# Mutating a minibinder against GDP-mannose pyrophosphatase

The target is GDP-mannose pyrophosphatase: MHHPEDNPWKITSEQNIYDNPWINVTEYQVINPAGNPGIYGKVHYKNLAIGVLPLDEELNTYLVGQYRFPLNQYSWEMPEGGGPEGTDPLESAKRELLEETGLKASQWTEIQRLHLSNSVSDELSILYLARGLEQFEAEPEETEQLIIKKVPFADMYRMVCDGEITDAMTVAAVLKVQLLLTENRL

The starting design is a 68-residue minibinder: SLADELRALYYRLIGRGKATYKLIDAAARNPEVIELVRRRFPHIKTEKELIYKANKLFARIFGLGSPR

Backbone model:
């Protein structure tokens, strides 16, 4: 008897292919939903993908630019970082915001969760809106690899709509914040 | 610098051979490394986050790629 939500997959064996401090790649031998033998490769992420959209009272935010090796492209994004699984994602968000931008925030709202590529990986992203901003010094070593720009949120929104920003976490956070602003829910 | 301190500590704990992801992770989990990172980053509250931070720092020091 199979309910629609029951797991139709069966794992018959597995082989570790690659492991480092951030990811583990496993190749599974499976019986697929059609009842046939198959192979499935999975990327396990050891850390949550944490994103923080800082927004001040004048509706300015911050862009973080860096060259993304896997994309072979320069990428404009919101502040982002990793949160080790099993730790409080809000504390990871505060750490990453402070380290990348020097900002502390007094108001924090979780605005979205999403899986980033759920046919390949289990990476979970948690997105926060950070308000009540106060500027401190950023960590010098972290900022040496990044370009930080303070911009109007509307400009970041336009960059998302125009396809200049393609980072999924940033796209999702910007669209969610724009929706909240449009609905007067901030 | 923190990078110089971490490199020196790594060399003492692990050795001066070629760094690998496995070796930097072993170093990041060492109590002396964790304490050094804790003193430099007093805002980090848990050991898991300290190990995470140490792994990122060692990856940068030794030219290994790291995601987030």
């Amino acid at each position: 008897m199979h309910h629609p939500e029951d797991n139709p997959w069966k794992i018959t064996s597995e082989q570790n292919i690659y492991d480092n401090p951030w990811i583990n790649v496993t190749e599974y031998q499976v019986i697929n939903p059609a009842g046939n033998p198959g192979i499935y490769g999975k990327v396990h992420y050891k850390n949550l993908a944490i994103g923080v959209l800082p927004l001040d009272e004048e509706l300015n935010t911050y862009l973080v630019g860096q060259y993304r090796f896997p994309l072979n492209q320069y990428s404009w994004e919101m502040p982002e970082g990793g949160g080790p699984e099993g730790t409080d994602p809000l504390e990871s968000a505060k750490r990453e915001l402070l380290e990348e931008t020097g900002l502390k925030a007094s108001q924090w709202t979780e605005i979205q969760r999403l899986h980033l590529s759920n046919s390949v990986s289990d990476e979970l992203s948690i997105l926060y809106l950070a308000r009540g901003l106060e500027q401190f010094e950023a960590e010098p070593e972290e900022t040496e690899q990044l370009i930080i720009k303070k911009v109007p949120f509307a400009d970041m929104y336009r960059m998302v709509c125009d396809g200049e920003i393609t980072d999924a976490m940033t796209v999702a956070a910007v669209l969610k914040v724009q929706l909240l602003l449009t609905e007067n829910r901030l | 610098s923190l990078a110089d301190e971490l490199r020196a500590l790594y060399y003492r704990l692990i050795g001066r051979g070629k760094a690998t992801y496995k070796l930097i992770d072993a170093a990041a989990r060492n109590p002396e490394v964790i304490e050094l990172v804790r003193r430099r980053f007093p805002h980090i509250k848990t050991e898991k986050e300290l190990i995470y931070k140490a792994n990122k720092l060692f990856a940068r020091i030794f030219g290994l790629g790291s995601p987030r």

The target site combines an exposed patch around Pro21 and Trp22, a glycine-rich stretch from Glu80 to Thr87, and a charged surface bearing Arg95, Glu99, Glu139, Glu141 and Glu142. The binder meets it mainly through helix 4 and the flanking loops.

All structures and binding outcomes here are computed, not measured. Each design is made from, and compared with, the best so far, called the template.

## Design 1: phenylalanine 41 to isoleucine

With this mutation, the complex is predicted to be about as stable as before. The binder's loop residue Phe41 rests against target Glu139, which isoleucine only grazes. That contact seems to matter little, and the template stays.

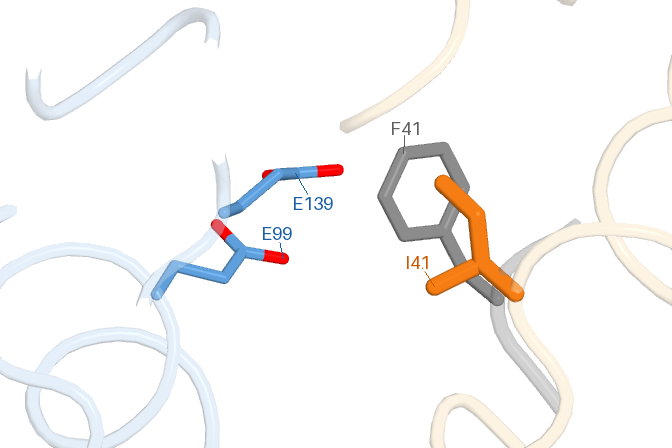
Phenylalanine 41 to isoleucine near target Glu99 and Glu139, with the old side chain gray, the new one orange and target residues blue. Only one of the repeated predictions is pictured each time, with dashes for its possible hydrogen bonds; the text follows the consensus of the predictions, so the two can differ.

## Design 2: alanine 59 to threonine

This variant lowers predicted affinity and is dropped. Either side chain, on helix 4, merely brushes target Trp22. The cost may be indirect: binder Lys45 loses its salt bridge to target Glu91, and binder Arg60 its hydrogen bond to target Gln145.

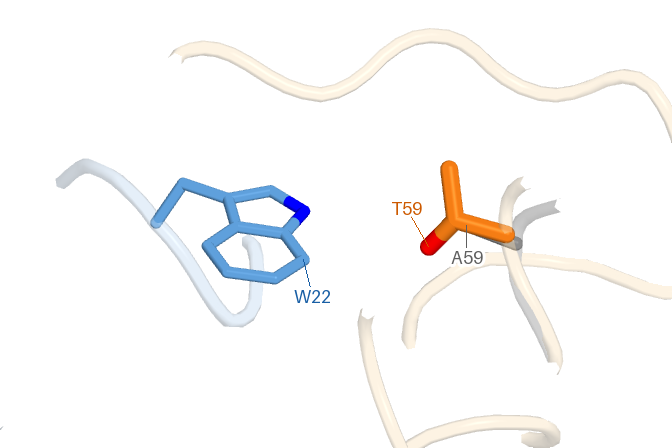
Alanine 59 to threonine beside target Trp22.

## Design 3: phenylalanine 41 to arginine

This mutation improves predicted binding and enters the template. Arginine keeps the contact with target Glu139 and adds salt bridges to it and Glu141. Since isoleucine made little difference here, positive charge facing these carboxylates is the likely benefit.

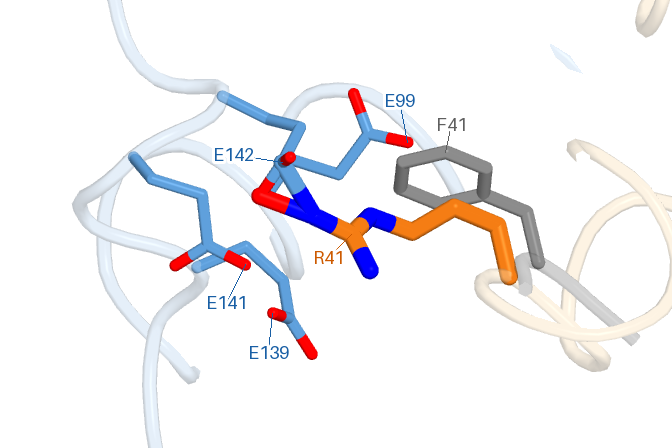
Phenylalanine 41 to arginine among target Glu99, Glu139, Glu141 and Glu142.

## Design 4: tyrosine 21 to serine, proline 67 to methionine

Given both mutations, modelled stability is about the same, so the template stands. On helix 2, serine gives up tyrosine's contact with target Trp22 but hydrogen-bonds to target Asp19 and the Asp19-adjacent backbone of Asn20. In the binder's tail, methionine lies against Trp22 as proline does. Gains and losses may cancel.

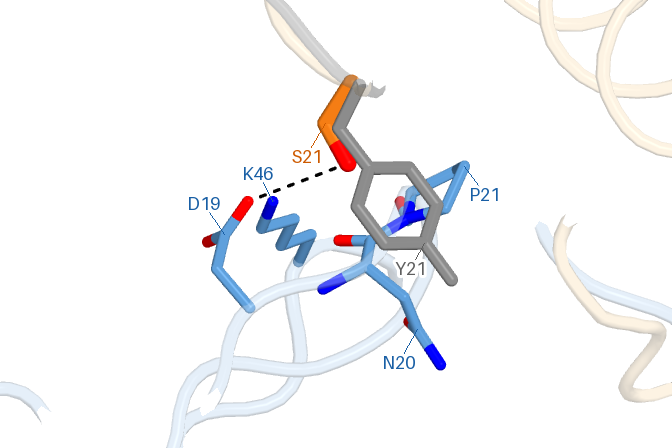
Tyrosine 21 to serine near target Asp19, Asn20 and Pro21, with the old binder overlaid on the new pose.

## Design 5: lysine 53 to tyrosine

The variant is computed to reduce affinity and is set aside. On helix 4, lysine's salt bridge to target Glu99 becomes a neutral hydrogen bond, and binder His43 loses its own hydrogen bond to that glutamate. An uncharged ring probably suits this acidic surface less well.

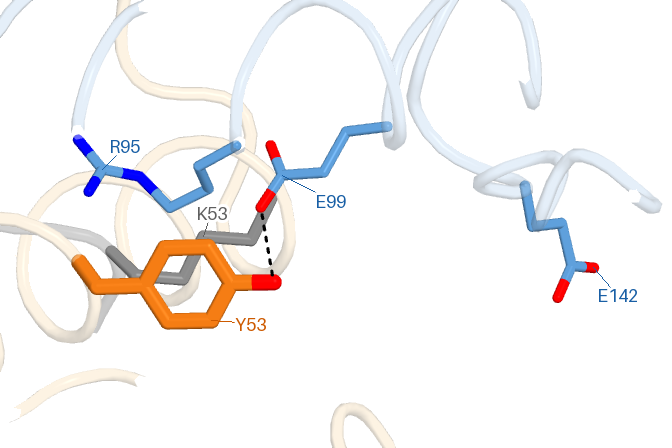
Lysine 53 to tyrosine near target Arg95, Glu99 and Glu142.

## Design 6: leucine 57 to methionine

Introduced into helix 4, this mutation is neutral for predicted binding and is not kept. Leucine skims target Glu142, while methionine settles against target Glu141. Neither can pair with a carboxylate's charge, which may explain the tie.

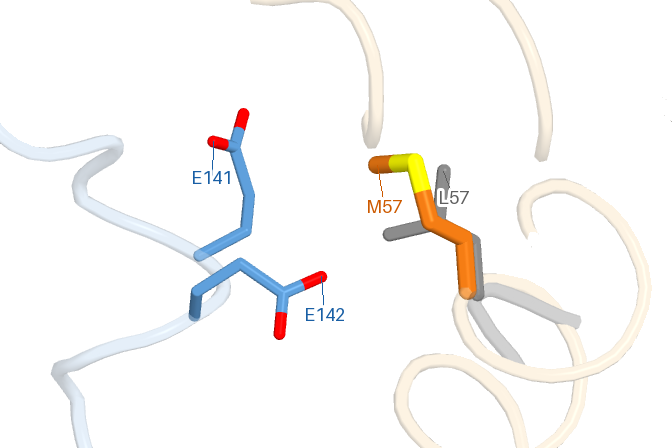
Leucine 57 to methionine beside target Glu141 and Glu142.

## Design 7: alanine 26 to glutamate, serine 66 to asparagine

With this pair, the complex is expected to be less stable, and the template stays. Position 26, on helix 2, has no lasting target contact in either form, while Asn66 in the tail loses serine's contact with target Trp22. That loss or the added negative charge could be responsible; the pair cannot separate them.

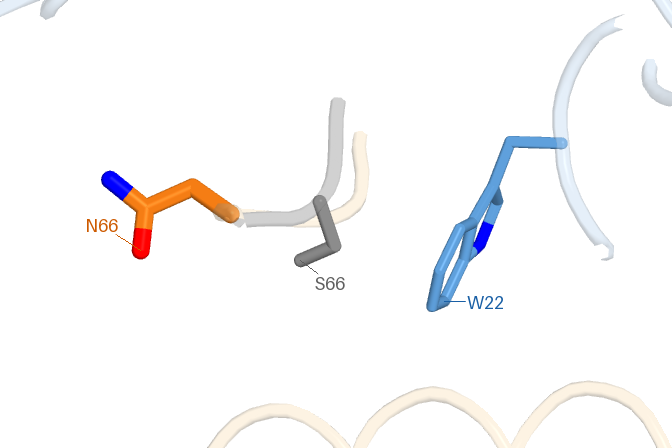
Serine 66 to asparagine near target Trp22.

## Design 8: proline 67 to tyrosine

This variant enhances predicted affinity and becomes the template. Proline touches target Trp22, whereas tyrosine reaches both Trp22 and neighbouring Ile23. Its broad ring plausibly buries more of this nonpolar patch.

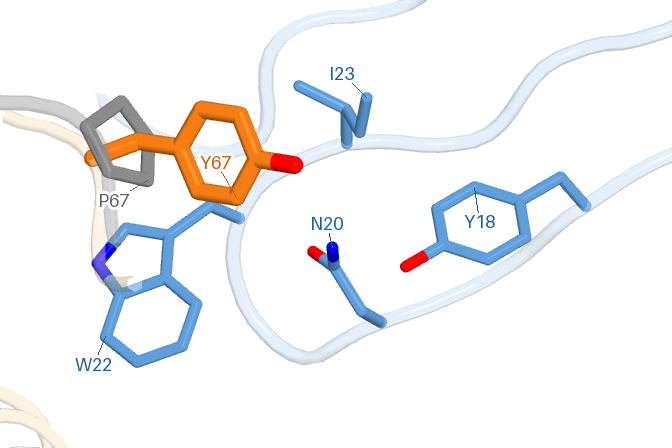
Proline 67 to tyrosine near target Tyr18, Trp22 and Ile23.

## Design 9: arginine 68 to lysine

At the binder's last residue, this change is neutral for modelled binding and is not adopted. Lysine loses the salt bridge to target Glu123 but keeps the one to Glu80, along with contacts to target Ala49, Gly81 and Met169. The Glu123 pairing appears dispensable.

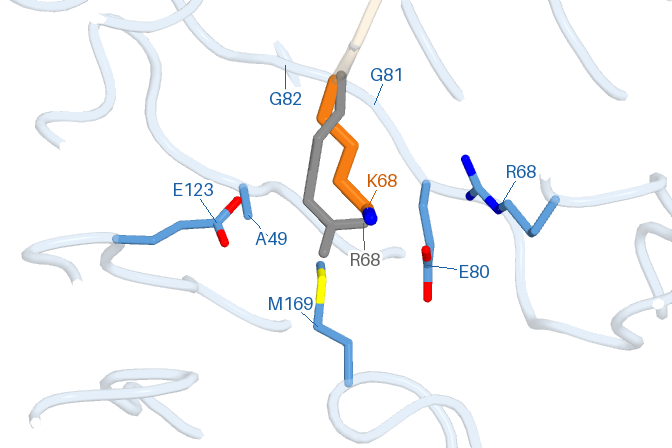
Binder arginine 68 to lysine near target Glu80, Glu123 and Met169.

## Design 10: tyrosine 52 to valine, lysine 53 to aspartate

If the binder acquires both, the complex is predicted to be far less stable, so neither is kept. From helix 4, Tyr52 fits against target Asn47, Gly82, Pro84 and Arg95 and hydrogen-bonds to the Gly82 backbone; valine reaches only Pro84. Binder Asp53 replaces lysine's salt bridges with a negative charge close to target Glu99 and Glu141. Lost packing and repulsion probably both contribute, in unknown shares.

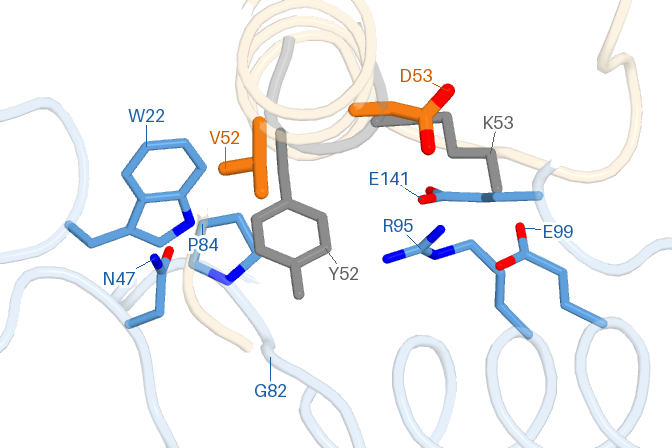
Tyrosine 52 to valine and lysine 53 to aspartate near target Gly82, Pro84, Glu99 and Glu141.

## Design 11: lysine 53 to histidine, arginine 60 to tyrosine

This helix 4 variant has lower computed affinity and is discarded. Histidine, usually uncharged, hydrogen-bonds to target Glu141 but forfeits lysine's salt bridges to Glu99, Glu139 and Glu142. Binder position 60 shifts from target Glu141 and Gln145 to Glu142 and Thr143. Losing positive charge is a plausible cause, though neither mutation is isolated.

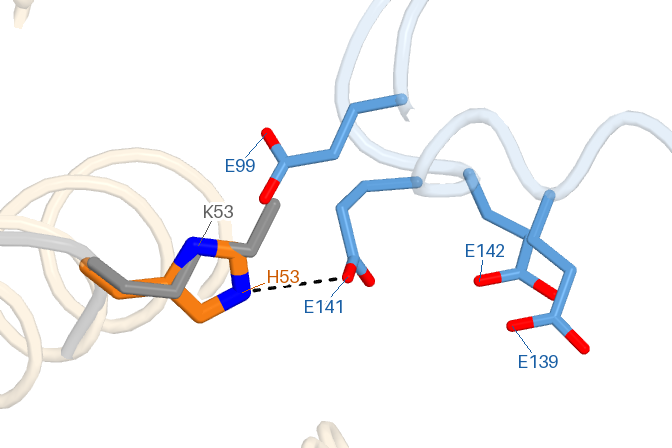
Lysine 53 to histidine among target Glu99, Glu139, Glu141 and Glu142.

## Design 12: leucine 2 to arginine, arginine 68 to lysine

Together these are a predicted improvement for binding, and both join the template. On helix 1, leucine hardly reaches target Glu141, while arginine forms salt bridges with it and Glu139. Binder Arg41 also gains bridges to target Glu99 and Glu142. Binder Lys68 again keeps target Glu80 and loses Glu123; since that mutation was neutral alone, Arg2 probably supplies the gain.

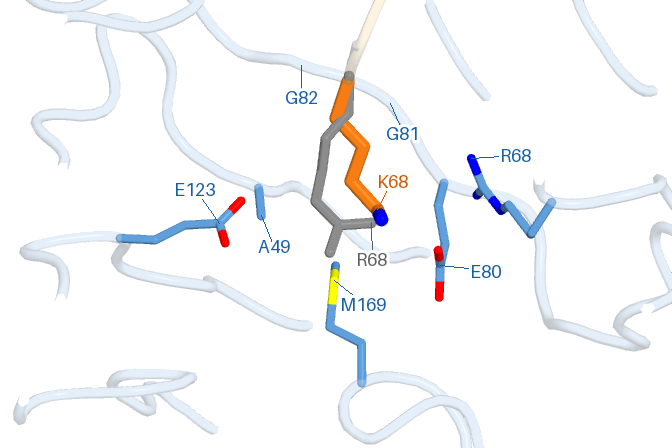
Binder arginine 68 to lysine near target Ala49, Glu80 and Glu123.

## Design 13: lysine 48 to tyrosine

With this mutation, the modelled complex is far less stable, and the template holds. On helix 4, lysine hydrogen-bonds to the backbone of target Glu85 and touches Thr87. Tyrosine lies against target Gly86 and Thr87 without that bond, and binder Arg41 loses its bridge to target Glu99. These losses may contribute but do not clearly explain so large a drop.

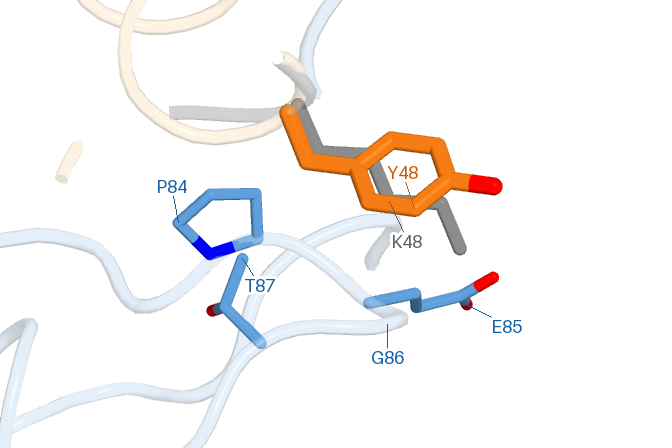
Lysine 48 to tyrosine beside target Glu85, Gly86 and Thr87.

## Design 14: leucine 57 to isoleucine

The variant is predicted to be affinity-neutral and is not kept. In this template leucine leans on target Glu141, which isoleucine scarcely meets. As with methionine, the exact nonpolar shape seems unimportant.

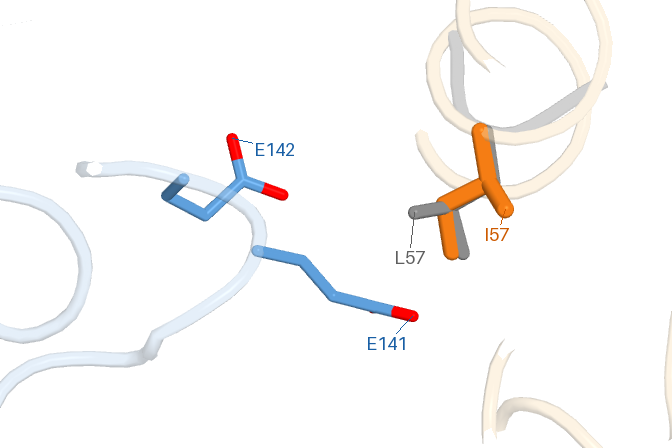
Leucine 57 to isoleucine beside target Glu141 and Glu142.

## Design 15: lysine 68 to arginine

This reversal makes little difference to expected binding, so lysine stays. Arginine regains the bridge to target Glu123 and retains the one to Glu80. The tie supports crediting binder Arg2 in design 12.

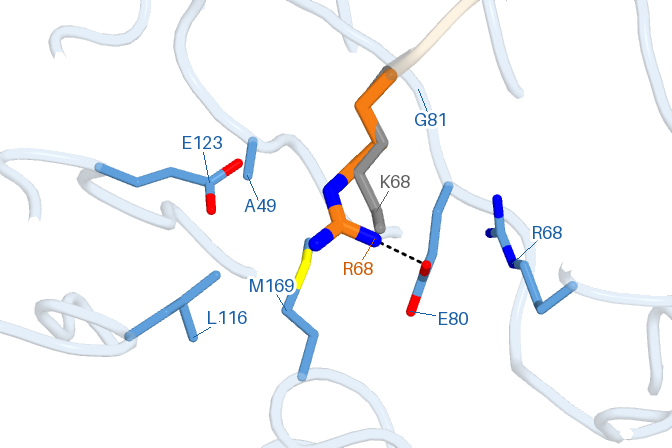
Binder lysine 68 to arginine near target Glu80, Glu123 and Met169.

## Design 16: tyrosine 21 to phenylalanine

Once the binder loses this hydroxyl, the complex is predicted to be less stable, and tyrosine is retained. Both rings contact target Asn20, Pro21 and Trp22, but binder Tyr67 loses its backbone hydrogen bond to Trp22. Serine, tolerated in a paired mutation, also has a hydroxyl, so that group may help, though the tyrosine's own contacts do not show how.

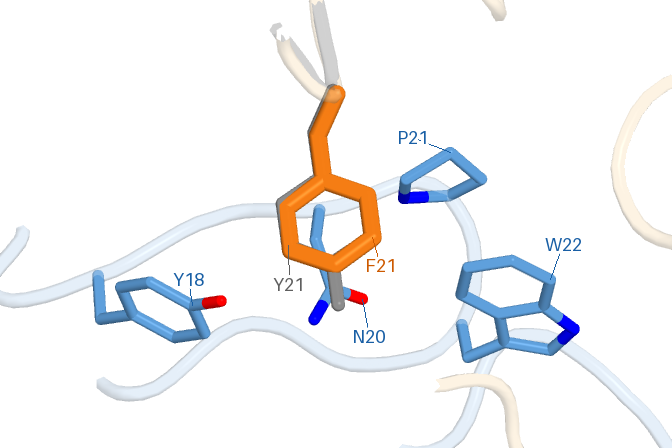
Tyrosine 21 to phenylalanine near target Asn20, Pro21 and Trp22.

## The final design

Design 12 is the best overall: SRADELRALYYRLIGRGKATYKLIDAAARNPEVIELVRRRRPHIKTEKELIYKANKLFARIFGLGSYK

It carries leucine 2 to arginine, phenylalanine 41 to arginine, proline 67 to tyrosine and arginine 68 to lysine. Its predicted binding is far better than the starting design's, and its interface is modelled with confidence.

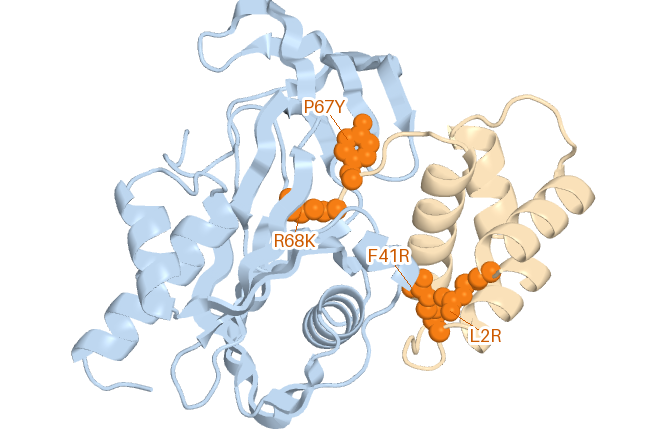
The final complex, with the target pale blue, the binder pale orange and the mutated side chains as orange spheres.

## What this target wants from a binder

The predictions favor positive side chains facing target Glu99, Glu139, Glu141 and Glu142: arginine at binder positions 2 and 41, and lysine at 53. At binder position 68, either lysine or arginine pairs with target Glu80.

They also favor binder tyrosines at 21 and 67 around target Trp22, and keeping binder Lys48 and Tyr52, which hydrogen-bond to the target backbone at Glu85 and Gly82 respectively. The case for Tyr52 rests on its contacts and a paired mutation. Binder position 57 accepts leucine, isoleucine or methionine.

The predictions argue against removing the binder's positive charge at 53, placing tyrosine at 48, phenylalanine at 21 or threonine at 59, and combining glutamate at 26 with asparagine at 66.